Shaping a nanobody against a DUF4286 protein

The starting design is a 121-residue nanobody that sets all three CDR loops against a mostly helical face of its target, a DUF4286 domain-containing protein from Cytophagales. Every structure and every change in binding described here comes from computer prediction, with nothing measured at the bench.

Target sequence: MILYNVTVAIEKTVEEDWKVWMRDIHIPEVMATGAFVEHKFFRVMKEEEESSSYSIQYFAENHSKLQTYLGQHAPGLQQKAGDAFPGKFAAFRTLLQEVE

Starting nanobody: QVQLQESGGGLEQPGGSLRLSCATSGVTSGITIMGWYRQAPGKQRELVATFFKSGRTFYADFVEGRFTISRDNAKNTVYLQMNGLRPEDTAVYYCHAAEYDRVLRKGLQYWGQGTQVTVSS

Backbone model:
Amino acid sequence: MILYNVTVAIEKTVEEDWKVWMRDIHIPEVMATGAFVEHKFFRVMKEEEESSSYSIQYFAENHSKLQTYLGQHAPGLQQKAGDAFPGKFAAFRTLLQEVE
Amino acid sequence: QVQLQESGGGLEQPGGSLRLSCATSGVTSGITIMGWYRQAPGKQRELVATFFKSGRTFYADFVEGRFTISRDNAKNTVYLQMNGLRPEDTAVYYCHAAEYDRVLRKGLQYWGQGTQVTVSS
Repeated sequence: MILYNVTVAIEKTVEEDWKVWMRDIHIPEVMATGAFVEHKFFRVMKEEEESSSYSIQYFAENHSKLQTYLGQHAPGLQQKAGDAFPGKFAAFRTLLQEVE
Repeated sequence: QVQLQESGGGLEQPGGSLRLSCATSGVTSGITIMGWYRQAPGKQRELVATFFKSGRTFYADFVEGRFTISRDNAKNTVYLQMNGLRPEDTAVYYCHAAEYDRVLRKGLQYWGQGTQVTVSS
């Protein structure tokens, strides 16, 4: 199992709308690509003045499915996020492999 | 099911105004986001304006303060007031809605058929 983890720092002024957008539009569109079998959506438990941080975890069965997502789908989906919340968030991506 | 029907498109002069309407029908209580997109010939569909359940709005940079999105809560109708129209605003304008289906635990999106806006050069 490969974990594609997206960490997002979102400005508090738009945080509630961003969470609804993530649940209702963005995560469904990512899952609809067929690249991932599961997702989790967590708030980072850290107090900050101007932003909140979230972890969106997408689980791919193998590296091939993740590579297809990164090559064919990720650029367009990332552009849509930038269009919906311009200048309101920063994102950081980490690939993790399950340790058996 | 949610159904969206746009109206209010047409032909206008540069600097003119149009008001687009999007009537929503069906089971609408779950709608969380509504908005307007546009597609000019040979171009990709692009976001124009978004209205969030909170009442917050966002506009694409090219709007430059000329358009205003609003919602009639009683009718679940969304409007796009378009002022200062330019020839480059010529496009088919689409209404968009999103909701969360709690049974499926899934976001659902709906699109209207589009309404043509033409601004003469």

Residues are numbered sequentially along each chain, without an antibody numbering scheme. The nanobody's I33, F52 and F58 cover a hydrophobic strip made of the target's V20, W21, I25 and F85, while H96, A98 and Q109 gather around target I25. Hydrogen bonds and a salt bridge reach the target's acidic D17, D24 and E29. All mutations are in the nanobody, and each design is built on and compared with the best so far, called the reference.

The first design is Q109E, in CDR3, where the glutamine lies against target I25 and hydrogen-bonds to E29. It is predicted to bind far worse, and the model cannot place it with confidence. Glutamate probably fails because it swaps a hydrogen-bond donor for a negative charge facing another.

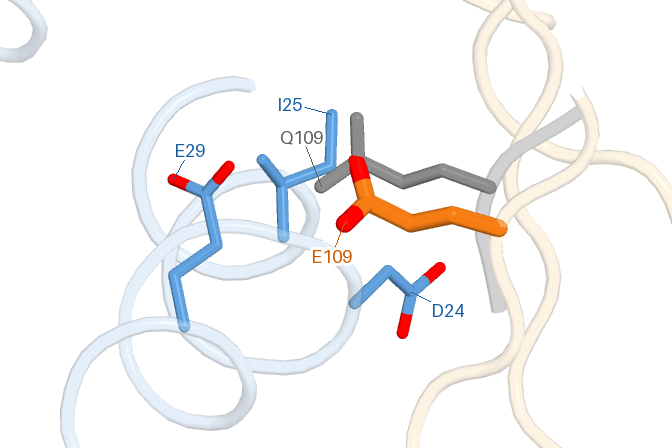
Q109E near target D24, I25 and E29, with the old side chain in gray, the new one in orange and target residues in blue. Here and below, any dashes link polar atoms that lie close in one sampled model; a bond that most other predictions lack is treated as absent in the text.

A98Q changes a CDR3 alanine whose methyl group rests on target I25. The result is a large predicted loss, with no dependable pose. A long polar side chain may not fit where that methyl sits.

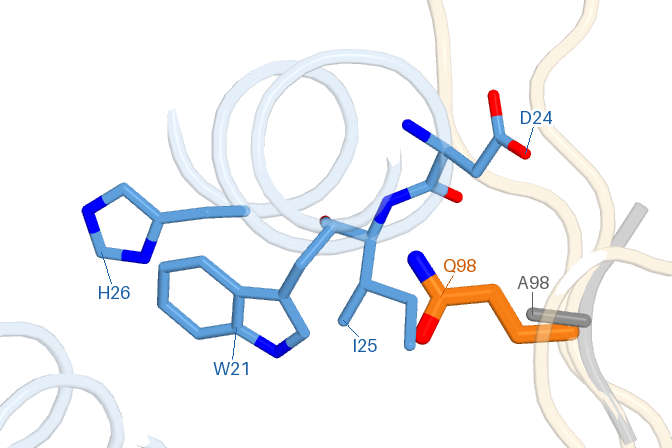
A98Q laid onto the earlier pose, with target W21, D24, I25 and H26.

I33L/E99Q alters a CDR1 isoleucine touching target V20, W21 and I25, along with a CDR3 glutamate that only grazes D24. The pair is a poorer predicted binder, and its placement is uncertain. This design alone cannot say which mutation is responsible.

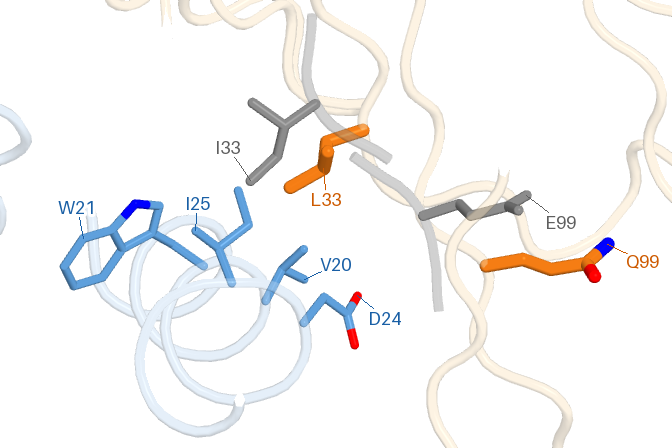
I33L/E99Q with target V20, W21, D24 and I25.

Q109D puts aspartate in place of the glutamine that meets target I25 and E29. The modelled interaction gets much weaker, and no reliable pose emerges. Both acids now give the same result, which points to repulsion from E29 and loss of the amide's hydrogen bond.

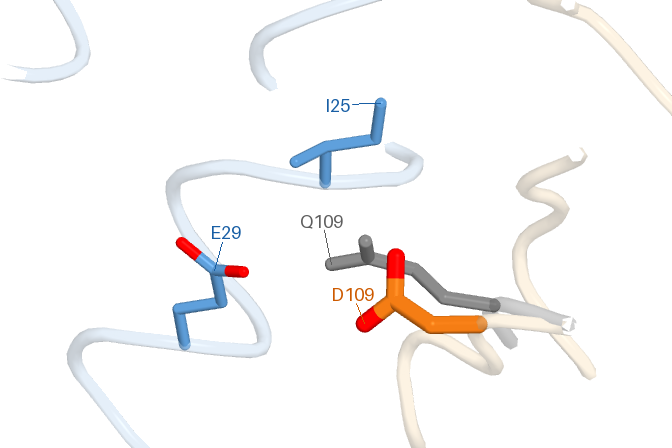
Q109D laid onto the earlier pose, beside target I25 and E29.

Next comes I33L by itself, at the contact with target V20, W21 and I25. It is far inferior by the score and has no trustworthy pose. Leucine is as large as isoleucine but branches farther from the backbone, so this patch appears to care about shape. The milder loss of the earlier pair hints that removing the charge at 99 helped.

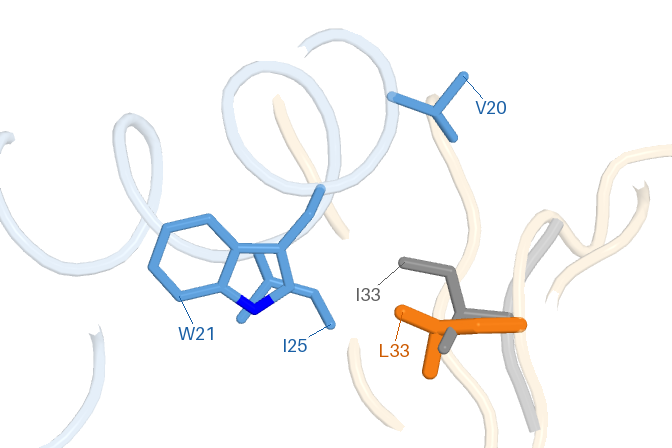
I33L laid onto the earlier pose, against target V20, W21 and I25.

E99R reverses the charge of the glutamate at the fringe of target D24. This design is predicted to bind better and becomes the reference. The arginine forms no persistent contact with the target, so no specific pairing explains the gain. Plausibly, trading a negative charge for a positive one suits this acidic surface at a distance.

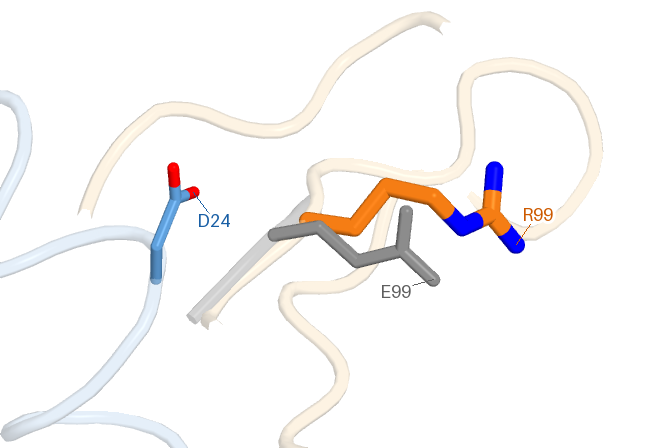
E99R near target D24.

S54G removes a CDR2 serine that hydrogen-bonds to target D17. The modelled interaction weakens sharply, and the nanobody's position becomes uncertain. Glycine offers D17 no side chain at all, and it may also make the loop too flexible.

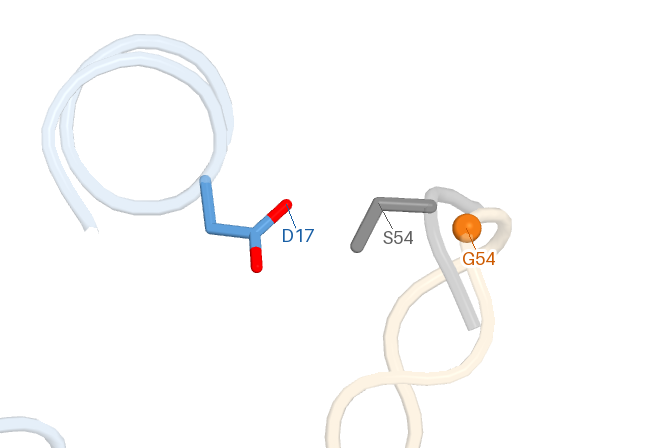
S54G beside target D17.

T32S/S54Y changes that same serine together with a CDR1 threonine that touches target V20 and hydrogen-bonds to D24. The combination is a predicted gain, and both mutations are carried forward. S32 keeps the D24 bond but leaves V20, while Y54 lies across target E16, D17 and V20 and has a backbone hydrogen bond with D17.

Their neighbors adjust as well. The nanobody's K53 now reaches V20, though it comes close to the like-charged target R23, and its R56 loses a salt bridge with D17 while gaining a hydrogen bond to the backbone of target A84. The broad tyrosine contact is a tempting explanation, but neither mutation is tested alone.

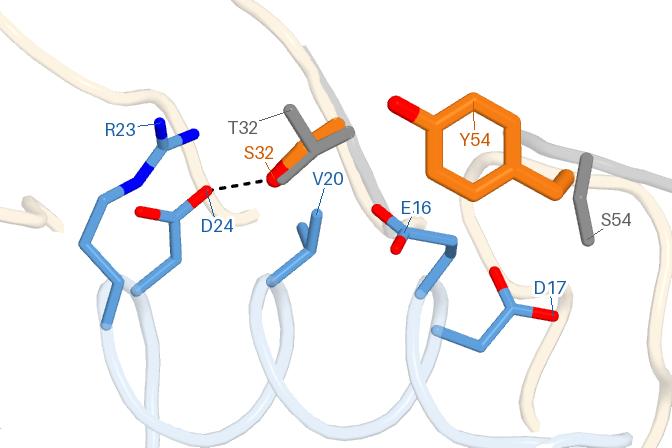
T32S/S54Y with target E16, D17, V20, R23 and D24.

A98I puts a branched hydrophobic side chain where the alanine meets target I25. It is a much poorer predicted binder, with no convincing pose. Since a nonpolar replacement fares like glutamine, size seems a likelier problem than polarity.

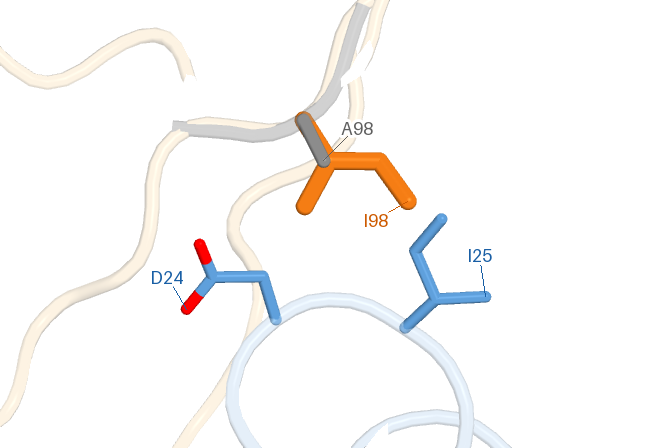
A98I laid onto the earlier pose, near target D24 and I25.

A98V adds just two methyl groups to the same alanine against target I25. Again the predicted loss is large and the placement unreliable. Apparently even this much extra bulk has nowhere to go.

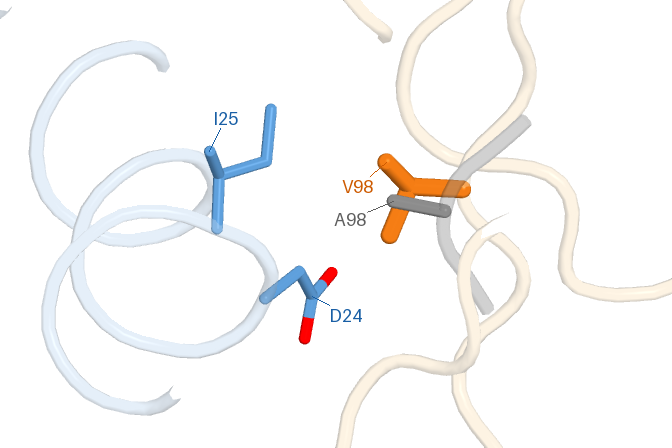
A98V near target D24 and I25.

G107R replaces a CDR3 glycine that lightly brushes target R23, D24 and P28. The design is predicted to bind far worse, and the model settles on no clear pose. Arginine could crowd the helix or repel R23, or the loop may need a backbone shape that favors glycine. Positive charge evidently does not help everywhere on this face.

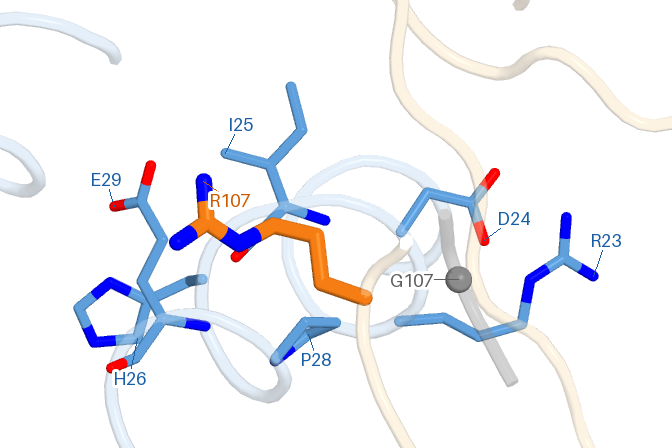
G107R laid onto the earlier pose, with target R23, D24, I25, H26, P28 and E29.

I33L/F58I combines the swap over target V20, W21 and I25 with a change to a CDR2 phenylalanine that now touches target D83 and A84. It is far inferior by the score. L33 retains only I25, and I58 only A84, while the nanobody's K53 loses V20 and its R56 gains contact with D17. Leucine's retreat from V20 and W21 fits its earlier loss, so the result says little about F58I itself.

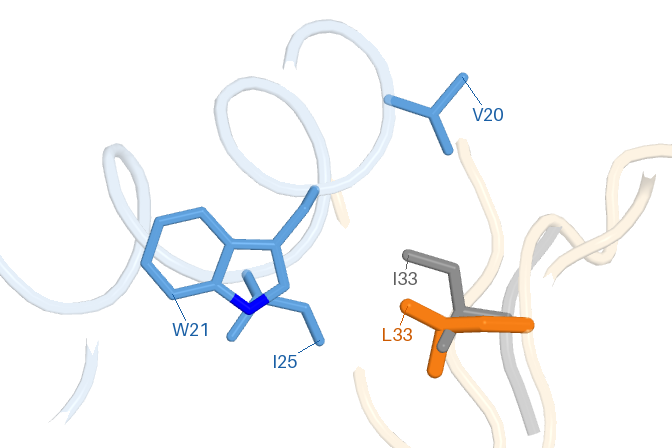
The I33L mutation with target V20, W21 and I25.

F52L replaces the CDR2 ring that sits against target D17, W21 and F85. The modelled interaction gets much weaker, leaving the pose in doubt. A smaller, nonaromatic side chain probably cannot fill the space beside the two target rings.

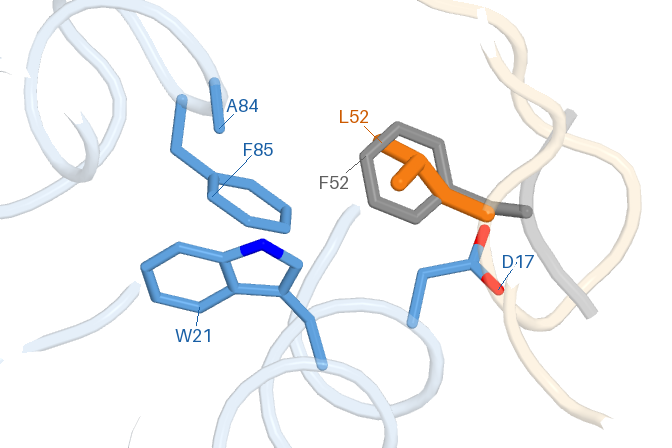
F52L laid onto the earlier pose, among target D17, W21, A84 and F85.

A98G takes away the methyl group that rests on target I25. This is a predicted loss, though a milder one than with the larger replacements. Glycine only skims D24 and I25, and the nanobody's I33 also loses its contact with I25. Alanine seems to be just the size for this gap.

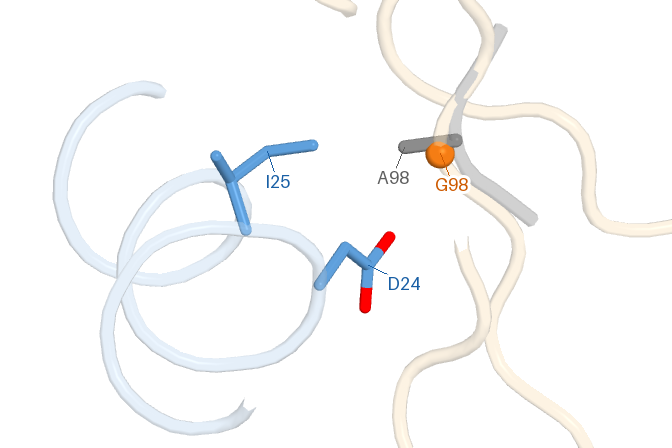
A98G near target D24 and I25.

K53D changes the CDR2 lysine that leans on target V20 near the positive R23. It is predicted to bind far worse and cannot be placed reliably. Any relief of repulsion from R23 is presumably outweighed by losing the long side chain over V20 and adding an acid near target D17.

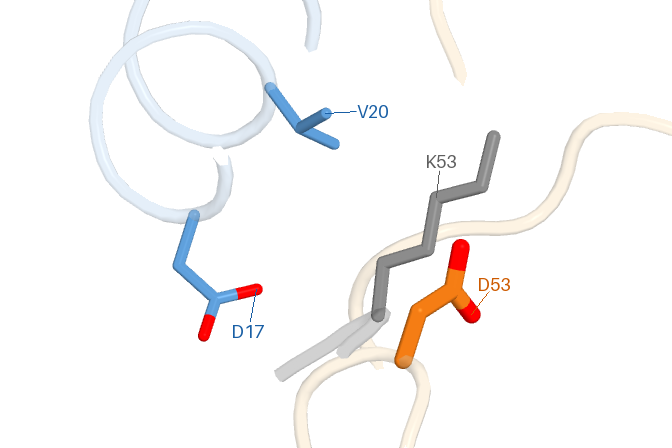
K53D laid onto the earlier pose, near target D17 and V20.

F58M exchanges the ring against target D83 and A84 for a flexible side chain. The design is a better predicted binder and takes over as the reference. Methionine keeps only the A84 contact, so added contacts do not account for the gain. A less bulky residue may simply sit more easily at this edge.

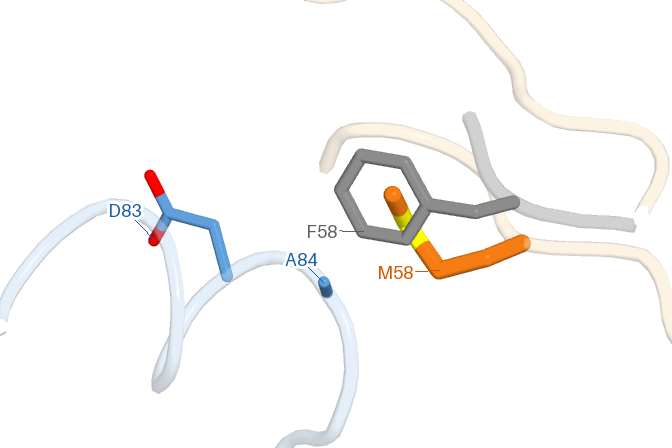
F58M beside target D83 and A84.

Y54G/G55P alters the tyrosine that touches target E16 and D17, with its backbone bond to D17, and the adjacent glycine that just reaches D17. The predicted loss is large, with no credible pose. Removing the ring and forcing proline into the loop could each disturb the D17 contacts, and their effects cannot be separated here.

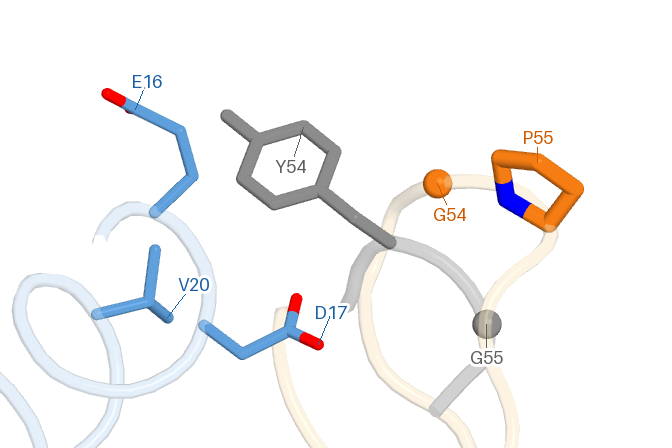
Y54G/G55P with target E16, D17 and V20.

M58V shortens the methionine resting on target A84. The modelled interaction gets stronger, and valine is kept. It touches target P86 instead, while the nanobody's H96 loses its contact with I25. A compact hydrophobic side chain may nestle better against the proline, continuing the trend away from bulk at 58.

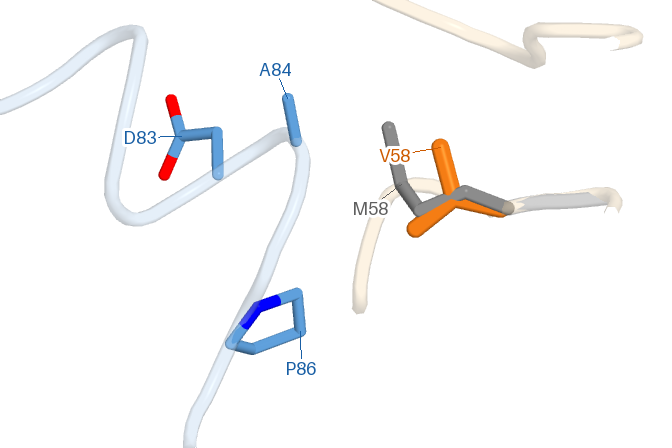
M58V with target D83, A84 and P86.

That design is the best overall. It carries T32S/S54Y/F58V/E99R, has a confidently modelled interface, and is predicted to bind far better than the start.

Final nanobody: QVQLQESGGGLEQPGGSLRLSCATSGVTSGISIMGWYRQAPGKQRELVATFFKYGRTVYADFVEGRFTISRDNAKNTVYLQMNGLRPEDTAVYYCHAARYDRVLRKGLQYWGQGTQVTVSS

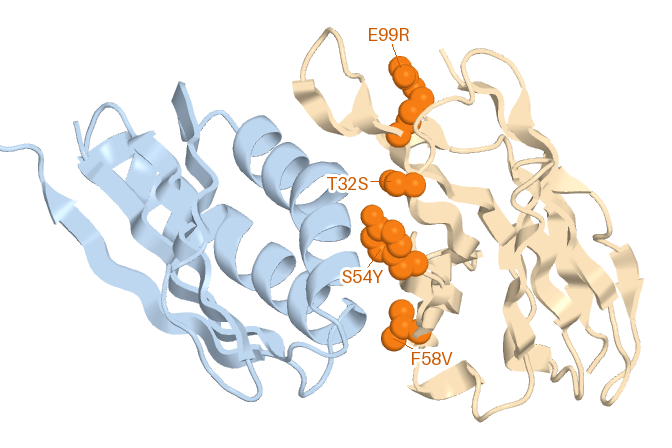
The final complex, with the target in pale blue, the nanobody in pale orange and side chains that differ from the start as orange spheres.

For this target, the predictions favor a closely fitted hydrophobic core: isoleucine at nanobody position 33 over the target's V20, W21 and I25, phenylalanine at 52 against W21 and F85, and alanine at 98 on I25. At the edge, position 58 does best with a small hydrophobic residue facing target P86.

Around that core they favor hydrogen-bond partners for the target's acids, with the nanobody's S32 at D24 and Q109 at E29. In CDR2, K53, Y54 and R56 all make backbone hydrogen bonds with target D17, while their side chains cover V20, E16 and V14 respectively. Serine at 32 and tyrosine at 54 are supported only as a pair. Arginine is preferred over glutamate at 99, even without a lasting contact.

The changes to avoid, by these predictions, are acids at 53 or 109, leucine at 33 or 52, glycine at 54, arginine in place of G107, and anything larger or smaller than alanine at 98.